The nanobody covers a face of its target where greasy and acidic patches lie side by side: a strand near the start of the chain, the short turn after it, and helical stretches further along, with a few loop residues at the rim. The target is a winged helix family transcriptional regulator from Chloroflexota, a member of a broad class of proteins that typically bind DNA. Everything said here about structure and binding is worked out by computer; none of it has been observed in an experiment.

Both chains are numbered sequentially from the first residue shown, so the nanobody's numbers may differ from the usual antibody schemes.

Target sequence: MPAGDLLIDVDAHRVEVRGPSSLPSQTVHLTPTEFGLLQALAEHRGHALTRLEMIEQGLGYSYEGIERTVDSHIRNLRRKLAEAGASADLIETVFGVGYRLAEGGDS

Starting binder sequence: QVQLVESGGGLVQAGDSLRLSCAASGRTFNLLRMGWFRQAPGKERERVASIGLLNGRTDYADSVKGRFTISRDNAKRTLYLQMNTLKPEDTAVYYCAARRTPDDTYWGQGTQVTVSS

This is the structural model for those sequences.
């Protein structure tokens, strides 16, 4: 996996951003909502999800926020990932649709 | 590079319970979902239940809701399917599956569950 991409350690319930070859990965501390959004985006990596799809697939019917608050959670998720060294384009806005996790490094 | 090994299948009577286990080994980074599928003779493989590994959310086929429960013990790297109130229609080979992003799916070899009336 290329530097700046996600490393999801499901056994430790932890997300990291991969560092350059000789440097360690950086841990990202996510809220339960941010984990839920990441679950949905990563399962469909490379494909745009609407805000409603992200709620349904990542957060579920117990989510009490409105669709637009997804934008605030995505902003926080982007910030945390960028602080850990992720590419600014890792989570893309797809105008008129929603959001997409960009495919990890080319080949 | 993920190996999945199912166990716990067998022959039981209608109304009985069984618990299936699936031990996962190997490199589990970027696994995002695990699940149970089943295939009866002459039928297509169908999803029974799945669980998201980051969000813990479960989903179930309508035919098993209320009777089956999926869970995962992360420390043991083991997925479970508790099957209660078994019916002859539940007879199938049950497969454990794990999805890695992007689009890698790993399958176990399957375990037979037979429910006699």
């Amino acid at each position: 996996m290329p530097a700046g991409d996600l490393l999801i350690d499901v056994d430790a319930h932890r997300v990291e951003v991969r560092g350059p070859s000789s440097l360690p990965s950086q841990t990202v501390h996510l809220t339960p909502t941010e984990f839920g959004l990441l679950q949905a985006l990563a399962e469909h990596r490379g494909h745009a999800l609407t805000r409603l799809e992200m709620i349904e697939q990542g957060l579920g019917y117990s989510y009490e926020g409105i669709e637009r608050t997804v934008d605030s959670h995505i902003r926080n998720l982007r910030r945390k990932l960028a602080e850990a060294g992720a590419s600014a384009d890792l989570i893309e806005t797809v105008f008129g649709v929603g959001y997409r996790l960009a495919e990890g490094g080319d080949s | 590079q993920v190996q999945l090994v199912e166990s716990g299948g067998g022959l039981v009577q209608a109304g009985d319970s069984l618990r299936l286990s699936c031990a996962a080994s190997g490199r589990t980074f970027n696994l995002l979902r695990m699940g149970w599928f089943r295939q009866a003779p002459g039928k297509e493989r169908e999803r029974v239940a799945s669980i998201g590994l980051l969000n813990g959310r479960t989903d179930y086929a309508d035919s098993v809701k209320g009777r089956f429960t999926i869970s995962r013990d992360n420390a043991k790297r083991t997925l479970y399917l508790q099957m209660n109130t078994l019916k002859p229609e539940d007879t199938a080979v049950y497969y454990c599956a794990a999805r890695r992003t992007p689009d890698d799916t790993y399958w176990g070899q399957g375990t037979q569950v037979t429910v006699s009336s």

On the target, the strand offers Leu7, Ile8 and Asp9, followed by Val10 and Asp11. The helical part offers Phe35, Leu38, Gln39, Ala42 and Glu43, and then Gln57, Gly58 and Leu59. The binder meets the strand mostly with its first loop, CDR1, where Asn30 hydrogen-bonds to Ile8 and Arg33 forms a salt bridge with Glu43. Leu54 and Asn55 in CDR2 lie over the helical part, while the framework residues Arg72 and Arg77 pair with Asp11. This starting design is the first baseline.

What happens to binding if we go with Phe29→Ile/Pro102→Gln? It is predicted to improve, and this variant becomes the baseline. Residue 29 is in CDR1, where the binder's Phe lies against the target's Leu7 and Asp9; the smaller Ile keeps the contact with Asp9. Residue 102 is in CDR3. Pro has no lasting contact there, and Gln only grazes Glu43 and His47. Nearby, the binder's Arg99 now forms a salt bridge with Glu43, where before its side chain hydrogen-bonded to that residue's backbone. That pairing of opposite charges may help, though the two changes came together and their shares can't be separated.

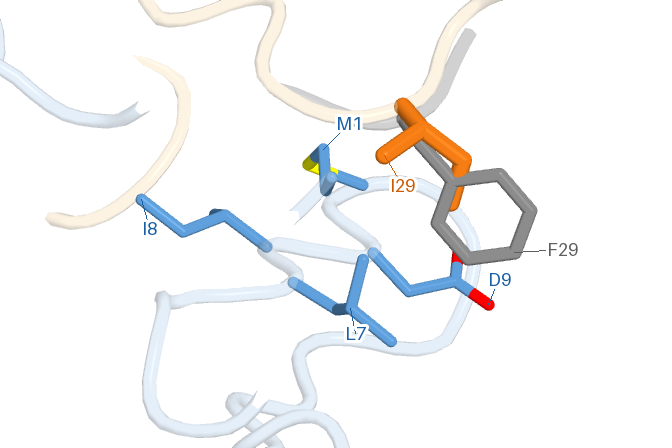
Close-up of Phe29→Ile, with the old side chain in gray, the new one in orange, and the target's Met1, Leu7, Ile8 and Asp9 in blue. Throughout, dashed lines are the polar contacts of just the one model drawn; a bond that most other predictions lack is treated as absent in the text.

Could you be kind and say whether after Leu32→Phe/Leu54→Glu the binder attaches to the target better than before? No, it is predicted to attach far less well, and the baseline stays. In the baseline, Leu32 of CDR1 nestles against Ile8, Ala42 and Glu43, and Leu54 of CDR2 sits among Ile8, Phe35, Leu38 and Gln39. Both also hydrogen-bond to Gln39 through their own backbone. With Phe and Glu in place, the model can't settle on a reliable arrangement, so no new contacts can be read. A charged Glu probably suits those greasy neighbors poorly, but Phe32 may share the blame.

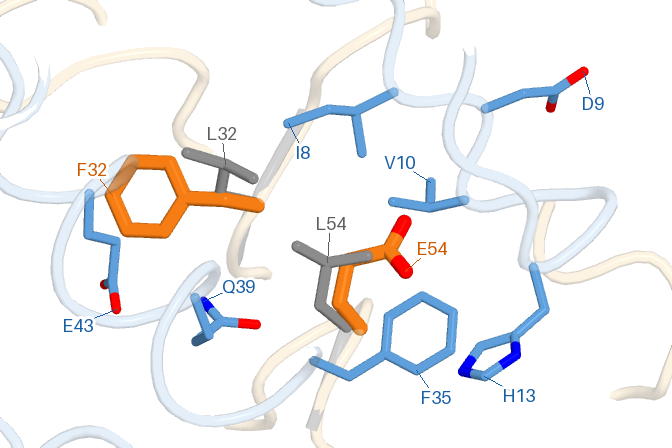
Close-up of Leu54→Glu and Leu32→Phe, the variant laid onto the earlier design's pose, with the target's Ile8, Asp9, Val10, His13, Phe35, Gln39 and Glu43.

I'd be very thankful if you could tell me whether the Arg57→Leu/Thr105→Trp variant loses or gains affinity relative to the running best. It gains affinity, by prediction, and is the new baseline. Arg57, in CDR2, uses its side chain to hydrogen-bond to the backbone of the target's Glu56 and also rests on Leu59 and Gly60. Leu57 gives up the hydrogen bond and spreads over Gly58, Leu59 and Gly60. A nonpolar side chain plausibly suits this patch better. Residue 105, in CDR3, has no lasting target contact as Thr or as Trp, so the contacts don't show what that change contributes.

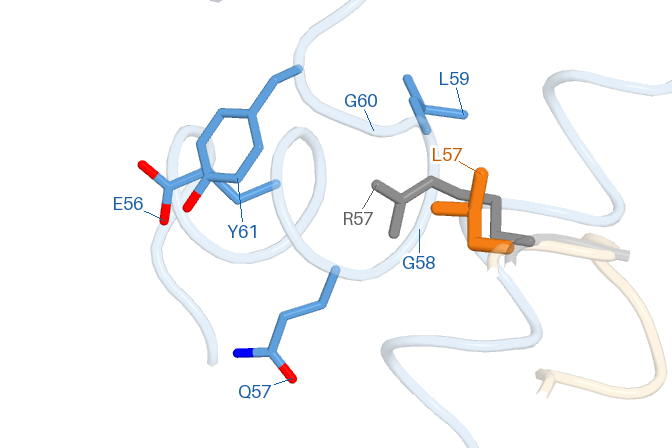
Close-up of Arg57→Leu, with the target's Glu56, Gln57, Gly58, Leu59, Gly60 and Tyr61.

What does Leu31→Ile/Asn55→Ser do to binding? It gets weaker, the model expects, and the change is not kept. In CDR2, the side chain of Asn55 hydrogen-bonds to the backbone of the target's Gln57 and Gly58. Ser55 loses those bonds, keeping only its contact with Gln39 and its own backbone's hydrogen bond there. The shorter Ser may simply not replace what Asn did. Residue 31, in CDR1, makes only light contact either way. Elsewhere the binder's Gln102 gains a hydrogen bond to His44, while Thr101 loses its contact with Ala42.

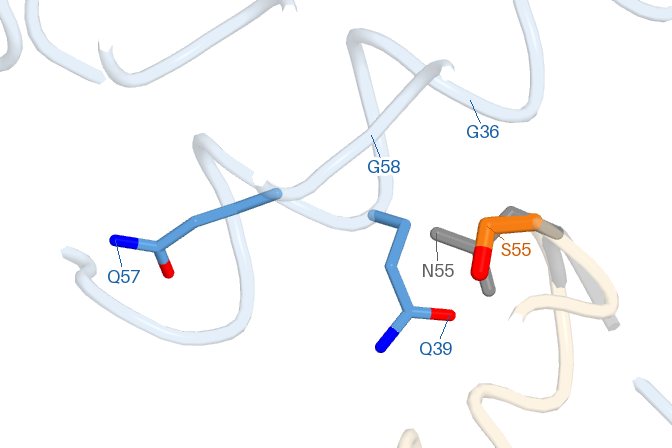
Close-up of Asn55→Ser, with the target's Gly36, Gln39, Gln57 and Gly58.

Would the binder hold the target better after Leu32→Ser/Gly52→His? No, it is predicted to hold on far less well, so the baseline is unchanged. Leu32 lies against Ile8, Ala42 and Glu43, as before, whereas Gly52 in CDR2 only brushes Gln39. The variant has no dependable predicted pose, so its contacts remain unknown. Ser is small and polar, and likely a poor substitute for a greasy Leu; what the bulkier His52 adds to the damage is unclear.

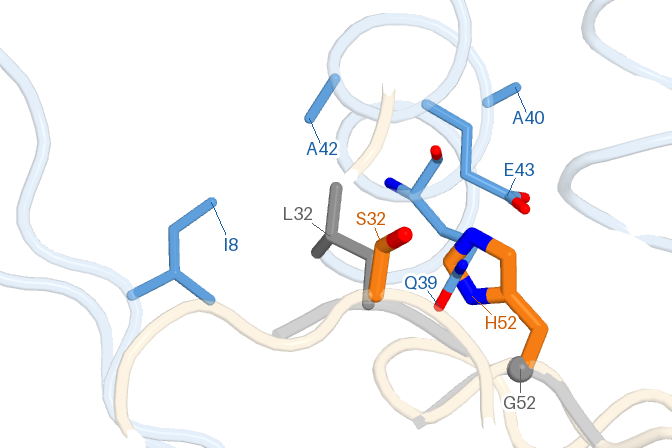
Close-up of Leu32→Ser and Gly52→His, the variant laid onto the earlier design's pose, with the target's Ile8, Gln39, Ala40, Ala42 and Glu43.

Does the Arg33→Lys/Leu54→Phe variant lose or gain affinity relative to the running best? It loses a great deal in the prediction, and is dropped. Arg33 of CDR1 rests on the target's Glu43 and forms a salt bridge with it; Leu54 fills its place between Ile8, Phe35, Leu38 and Gln39. Lys keeps the positive charge and Phe stays nonpolar, yet the model loses its grip on the pose. Charge and greasiness alone therefore don't explain the result. The size or shape of the side chains may matter, but the contacts can't settle it.

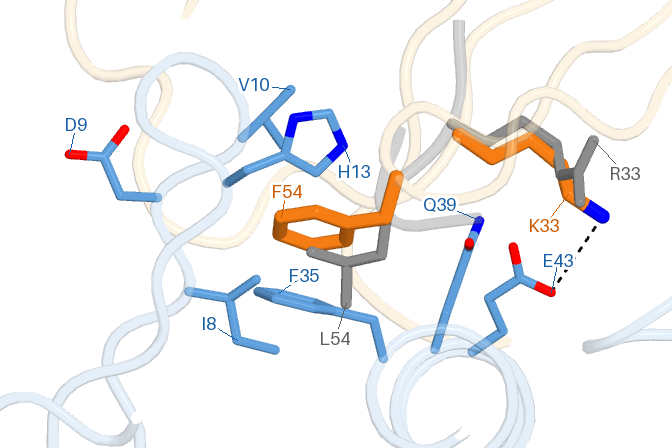
Close-up of Leu54→Phe and Arg33→Lys, with the target's Ile8, Asp9, Val10, His13, Phe35, Gln39 and Glu43.

What happens to binding if Ile29→Arg joins Leu57→Ile? It becomes much weaker, according to the prediction, and the baseline stands. Ile29 touches Leu7 and Asp9. Arg29 keeps to Asp9 and forms salt bridges with Asp9 and Glu16, but leaves Leu7. Ile57 still meets Leu59 and Gly60, though no longer Gly58. The binder's Leu54 also loses Leu38, and its Thr101 loses Ala42. New charge pairs apparently don't make up for the nonpolar contact given away, though neither change can be blamed alone.

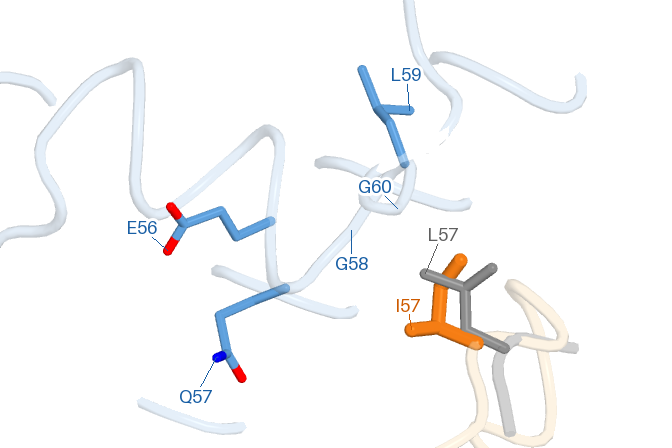
Close-up of Leu57→Ile, with the target's Glu56, Gln57, Gly58, Leu59 and Gly60.

Could you say whether the binder attaches better after Ile29→Trp/Asn30→Ile/Leu32→Arg? No, far less well, on the model's estimate, and none of the three is carried forward. All are in CDR1. Asn30 is tied to the target's Ile8 twice, once backbone to backbone and once from its side chain to Ile8's backbone. Ile29 and Leu32 supply nonpolar contact on either side. No trustworthy pose emerges for the variant. An Ile side chain can't hydrogen-bond as Asn's does, which may be part of the loss, but three changes at once hide their separate effects.

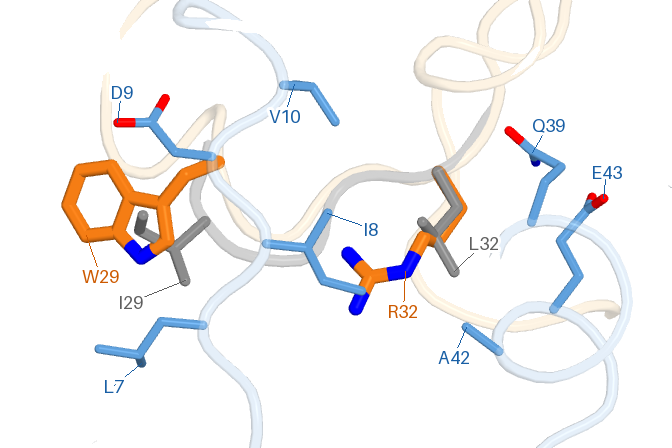
Close-up of Leu32→Arg and Ile29→Trp, the variant laid onto the earlier design's pose, with the target's Leu7, Ile8, Asp9, Val10, Gln39, Ala42 and Glu43.

And the Arg99→Gln/Thr101→Ile variant: does it lose or gain affinity? It is predicted to lose heavily, leaving the baseline in place. Both residues are in CDR3. Arg99 forms a salt bridge with the target's Glu43, while uncharged Gln99 can't and only skims that residue. Ile101 keeps Thr's contact with Ala42 and adds Arg45. Losing the charge pair is the likelier cause, since position 101 gains contact, but the two were not tried separately.

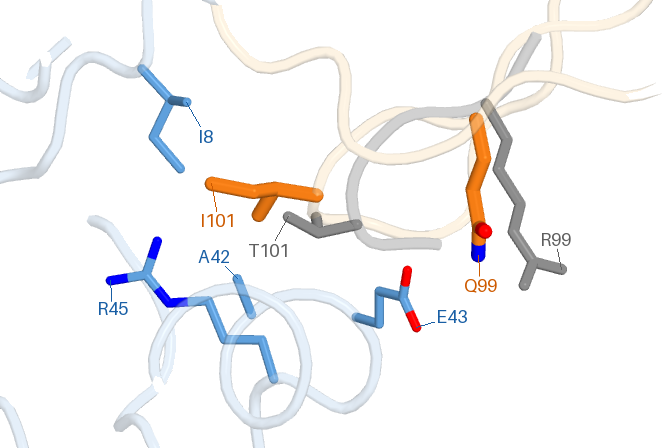
Close-up of Thr101→Ile and Arg99→Gln, with the target's Ile8, Ala42, Glu43 and Arg45.

What becomes of binding with Gly52→His/Leu54→Glu? Much weaker again, the prediction says, and the baseline remains. Gly52 makes slight contact with Gln39, while Leu54 lies deep among Ile8, Phe35, Leu38 and Gln39. The replacements give no pose firm enough to interpret. As in the earlier variant with Glu54, a negative charge among greasy side chains is a reasonable suspect. His52 has also now appeared twice in losing pairs, never by itself.

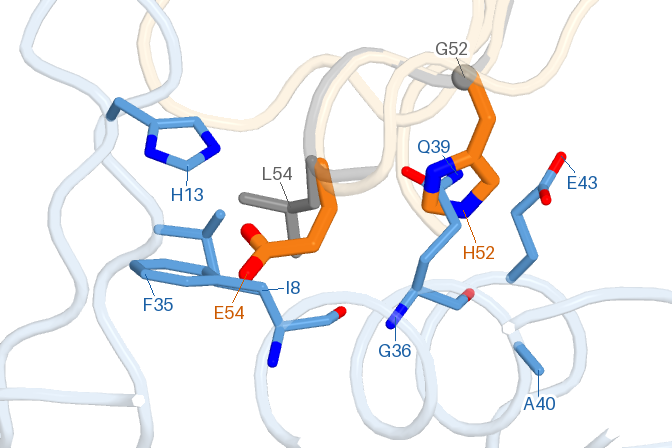
Close-up of Leu54→Glu and Gly52→His, the variant laid onto the earlier design's pose, with the target's Ile8, His13, Phe35, Gly36, Gln39, Ala40 and Glu43.

After Leu31→Tyr/Asn55→Thr, is the binder better attached than before? No, it is expected to be far worse off, and the change is not kept. Leu31 only skirts Ile8 and Val10, whereas Asn55 reaches the backbone of Gln57 and Gly58 with its side chain and also lies on Gln39. The variant's pose is too uncertain to show what survives. Thr lacks the amide group of Asn, so it may not replace those hydrogen bonds, but the large aromatic Tyr31 could be just as much at fault.

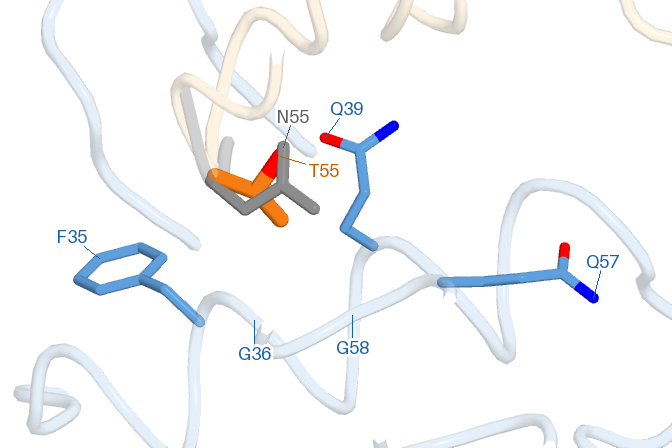
Close-up of Asn55→Thr, the variant laid onto the earlier design's pose, with the target's Phe35, Gly36, Gln39, Gln57 and Gly58.

I'd be grateful to know whether Asn30→Phe/Leu32→Ile/Arg33→Leu costs affinity or adds it. It costs a lot, by the model's reckoning, so the baseline holds. These three neighbors in CDR1 respectively hydrogen-bond to Ile8, lie against Ile8, Ala42 and Glu43, and form a salt bridge with Glu43. The model finds no pose it can stand behind for the replacements. Leu33 has no charge to offer Glu43, a plausible source of trouble, but the individual effects stay tangled.

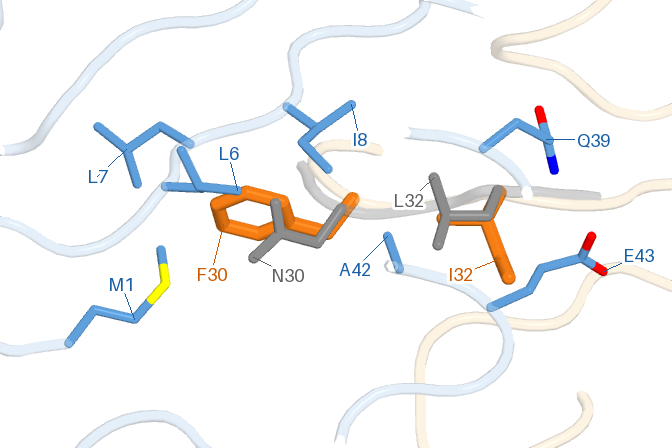
Close-up of Leu32→Ile and Asn30→Phe, the variant laid onto the earlier design's pose, with the target's Met1, Leu6, Leu7, Ile8, Gln39, Ala42 and Glu43.

What happens to binding if we go with Leu31→Val/Leu32→Ile/Leu53→Thr? It improves, the model predicts, and the variant becomes the baseline. Val31 grazes Ile8 and Val10 just as Leu did. Ile32 keeps its backbone's hydrogen bond to Gln39 and lies against Gln39, Ala42 and Glu43, without Ile8. Thr53, in CDR2, holds the same contacts as Leu: Val10, and a backbone hydrogen bond to Gln39. The larger shifts are nearby. The binder's Arg27 gains a salt bridge with Asp9, and Thr28 gains contact and a backbone-to-backbone hydrogen bond with Val10. Against that, Thr28's side chain lets go of Asp11, Leu57 leaves Gly60 and Thr101 leaves Ala42. The new charge pair may explain some of the gain, but no single change can claim it.

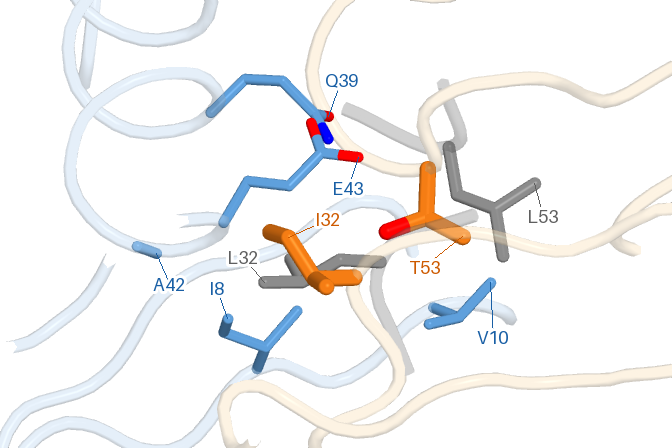
Close-up of Leu32→Ile and Leu53→Thr, with the target's Ile8, Val10, Gln39, Ala42 and Glu43.

Does Thr28→Tyr/Arg33→Tyr/Leu54→Val give a better attachment? No, a far poorer one in the prediction, and the baseline is kept. Thr28 is now bound to Val10 and Asp11, Arg33 is paired with Glu43, and Leu54 fills the space by Ile8, Phe35, Leu38 and Gln39. The variant yields no pose worth reading closely. Tyr33 can't supply Arg's positive charge, which may contribute, but the other two changes could matter as much.

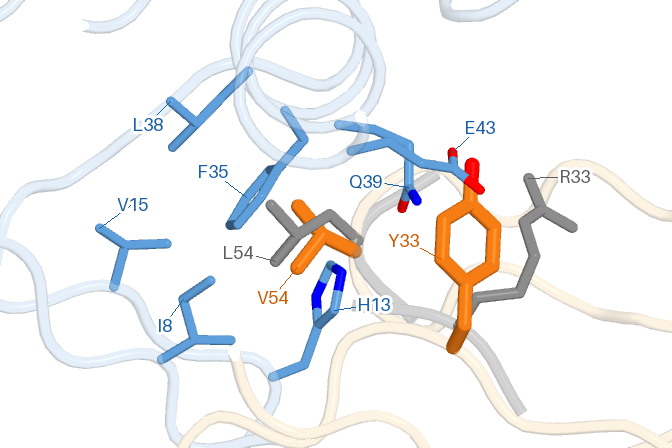
Close-up of Leu54→Val and Arg33→Tyr, the variant laid onto the earlier design's pose, with the target's Ile8, His13, Val15, Phe35, Leu38, Gln39 and Glu43.

Is affinity lost or gained with Asn30→Gly/Thr53→Leu? Lost, and by a wide margin in the prediction, so neither change stays. Gly30 keeps the backbone-to-backbone hydrogen bond with Ile8 but has no side chain to make the second one. Leu53 has the same contacts as Thr53. Arg27 loses its salt bridge with Asp9 and Thr28 its hold on Val10, while Thr28 again reaches Asp11 with its side chain and Thr101 touches Ala42. The missing Asn side chain is a likely factor, though the pair was tested only together.

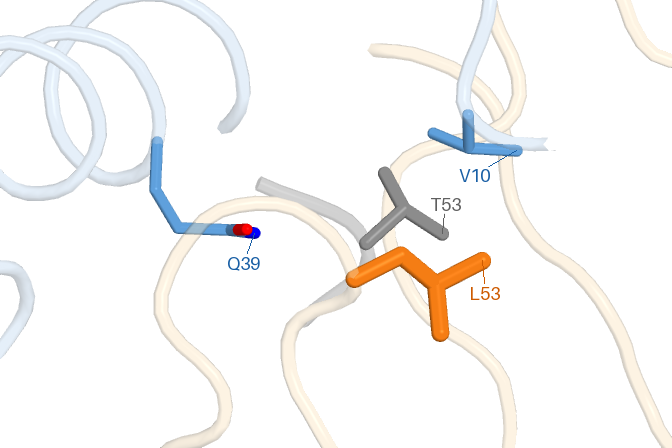
Close-up of Thr53→Leu, with the target's Val10 and Gln39.

What does Ile32→Arg/Arg33→Phe do to binding? It weakens it severely, as modelled, and the baseline stays. Ile32 lies against Gln39, Ala42 and Glu43, and Arg33 next to it forms the salt bridge with Glu43. Together the changes move the positive charge over by one position, and the pose can no longer be assigned with any assurance. Phe33 can't form a salt bridge, so the charge may be needed at 33 itself, but Arg32 may do harm of its own.

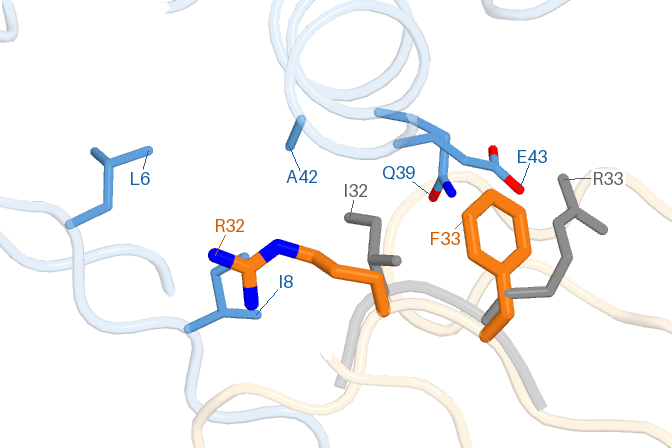
Close-up of Ile32→Arg and Arg33→Phe, the variant laid onto the earlier design's pose, with the target's Leu6, Ile8, Gln39, Ala42 and Glu43.

Could you be kind and say whether Thr101→Ser/Asp103→Arg makes the binder attach better? No, about as before, the model suggests, and the baseline is retained. Both positions are in CDR3. Ser101 hydrogen-bonds through its side chain to the backbone of Ala42 and rests on Arg45, where Thr made only light contact. Arg103 reaches the backbone of Ser107, while Asp had no lasting partner. Thr28, Arg72 and Gln102 pick up contacts too. Why these additions bring no predicted gain, the contacts don't say.

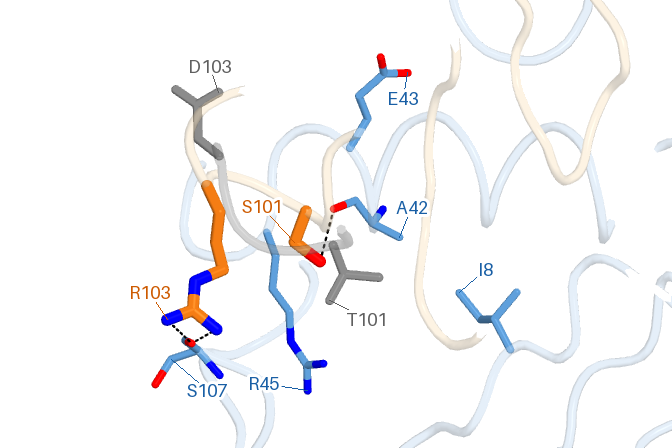
Close-up of Thr101→Ser and Asp103→Arg, with the target's Ile8, Ala42, Glu43, Arg45 and Ser107.

The best design overall is therefore the one carrying Phe29→Ile, Leu31→Val, Leu32→Ile, Leu53→Thr, Arg57→Leu, Pro102→Gln and Thr105→Trp. It is predicted to bind far better than the start.

Final binder sequence: QVQLVESGGGLVQAGDSLRLSCAASGRTINVIRMGWFRQAPGKERERVASIGTLNGLTDYADSVKGRFTISRDNAKRTLYLQMNTLKPEDTAVYYCAARRTQDDWYWGQGTQVTVSS

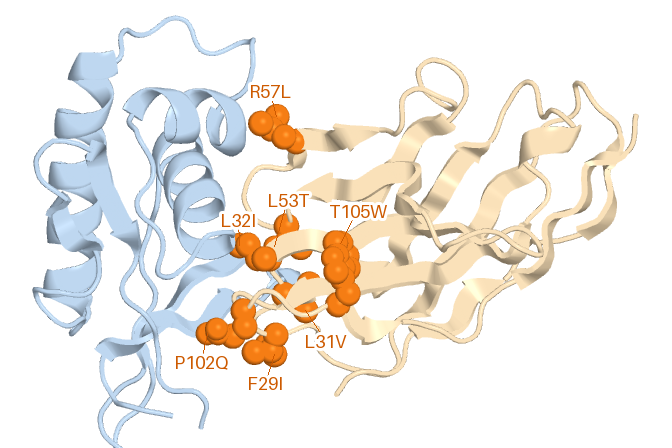
The whole final complex, with the target in pale blue, the binder in pale orange, and the side chains that differ from the start as orange spheres.

What does this target want from a binder? The predictions favor a nonpolar core flanked by positive charge. At 54, Leu fits among Ile8, Phe35 and Leu38, and every variant with Glu, Phe or Val there fell far behind. At 32, Leu and Ile both appear in good designs, while Phe, Ser and Arg appear only in poor ones. Ile serves well at 29, and Leu at 57 beside Leu59.

Arg belongs at 33 and 99, facing Glu43. Lys, Leu, Tyr and Phe at 33 all came with large predicted losses, as did Gln at 99. Arg27 pairs with Asp9, and Arg72 and Arg77 with Asp11; these three were never changed, so their worth is inferred from contacts alone. Asn suits 30 and 55, where its side chain hydrogen-bonds to the target's backbone, and no replacement tried at either position did well.

Positions 53 and 101 look more forgiving: Thr and Leu make the same contacts at 53, and Ser at 101 came in a variant that held level. It seems wise to avoid charge in the greasy pocket around 54, His at 52, and the loss of positive charge opposite Glu43. Since every variant combined at least two changes, these preferences describe positions in company, not proven effects of single residues.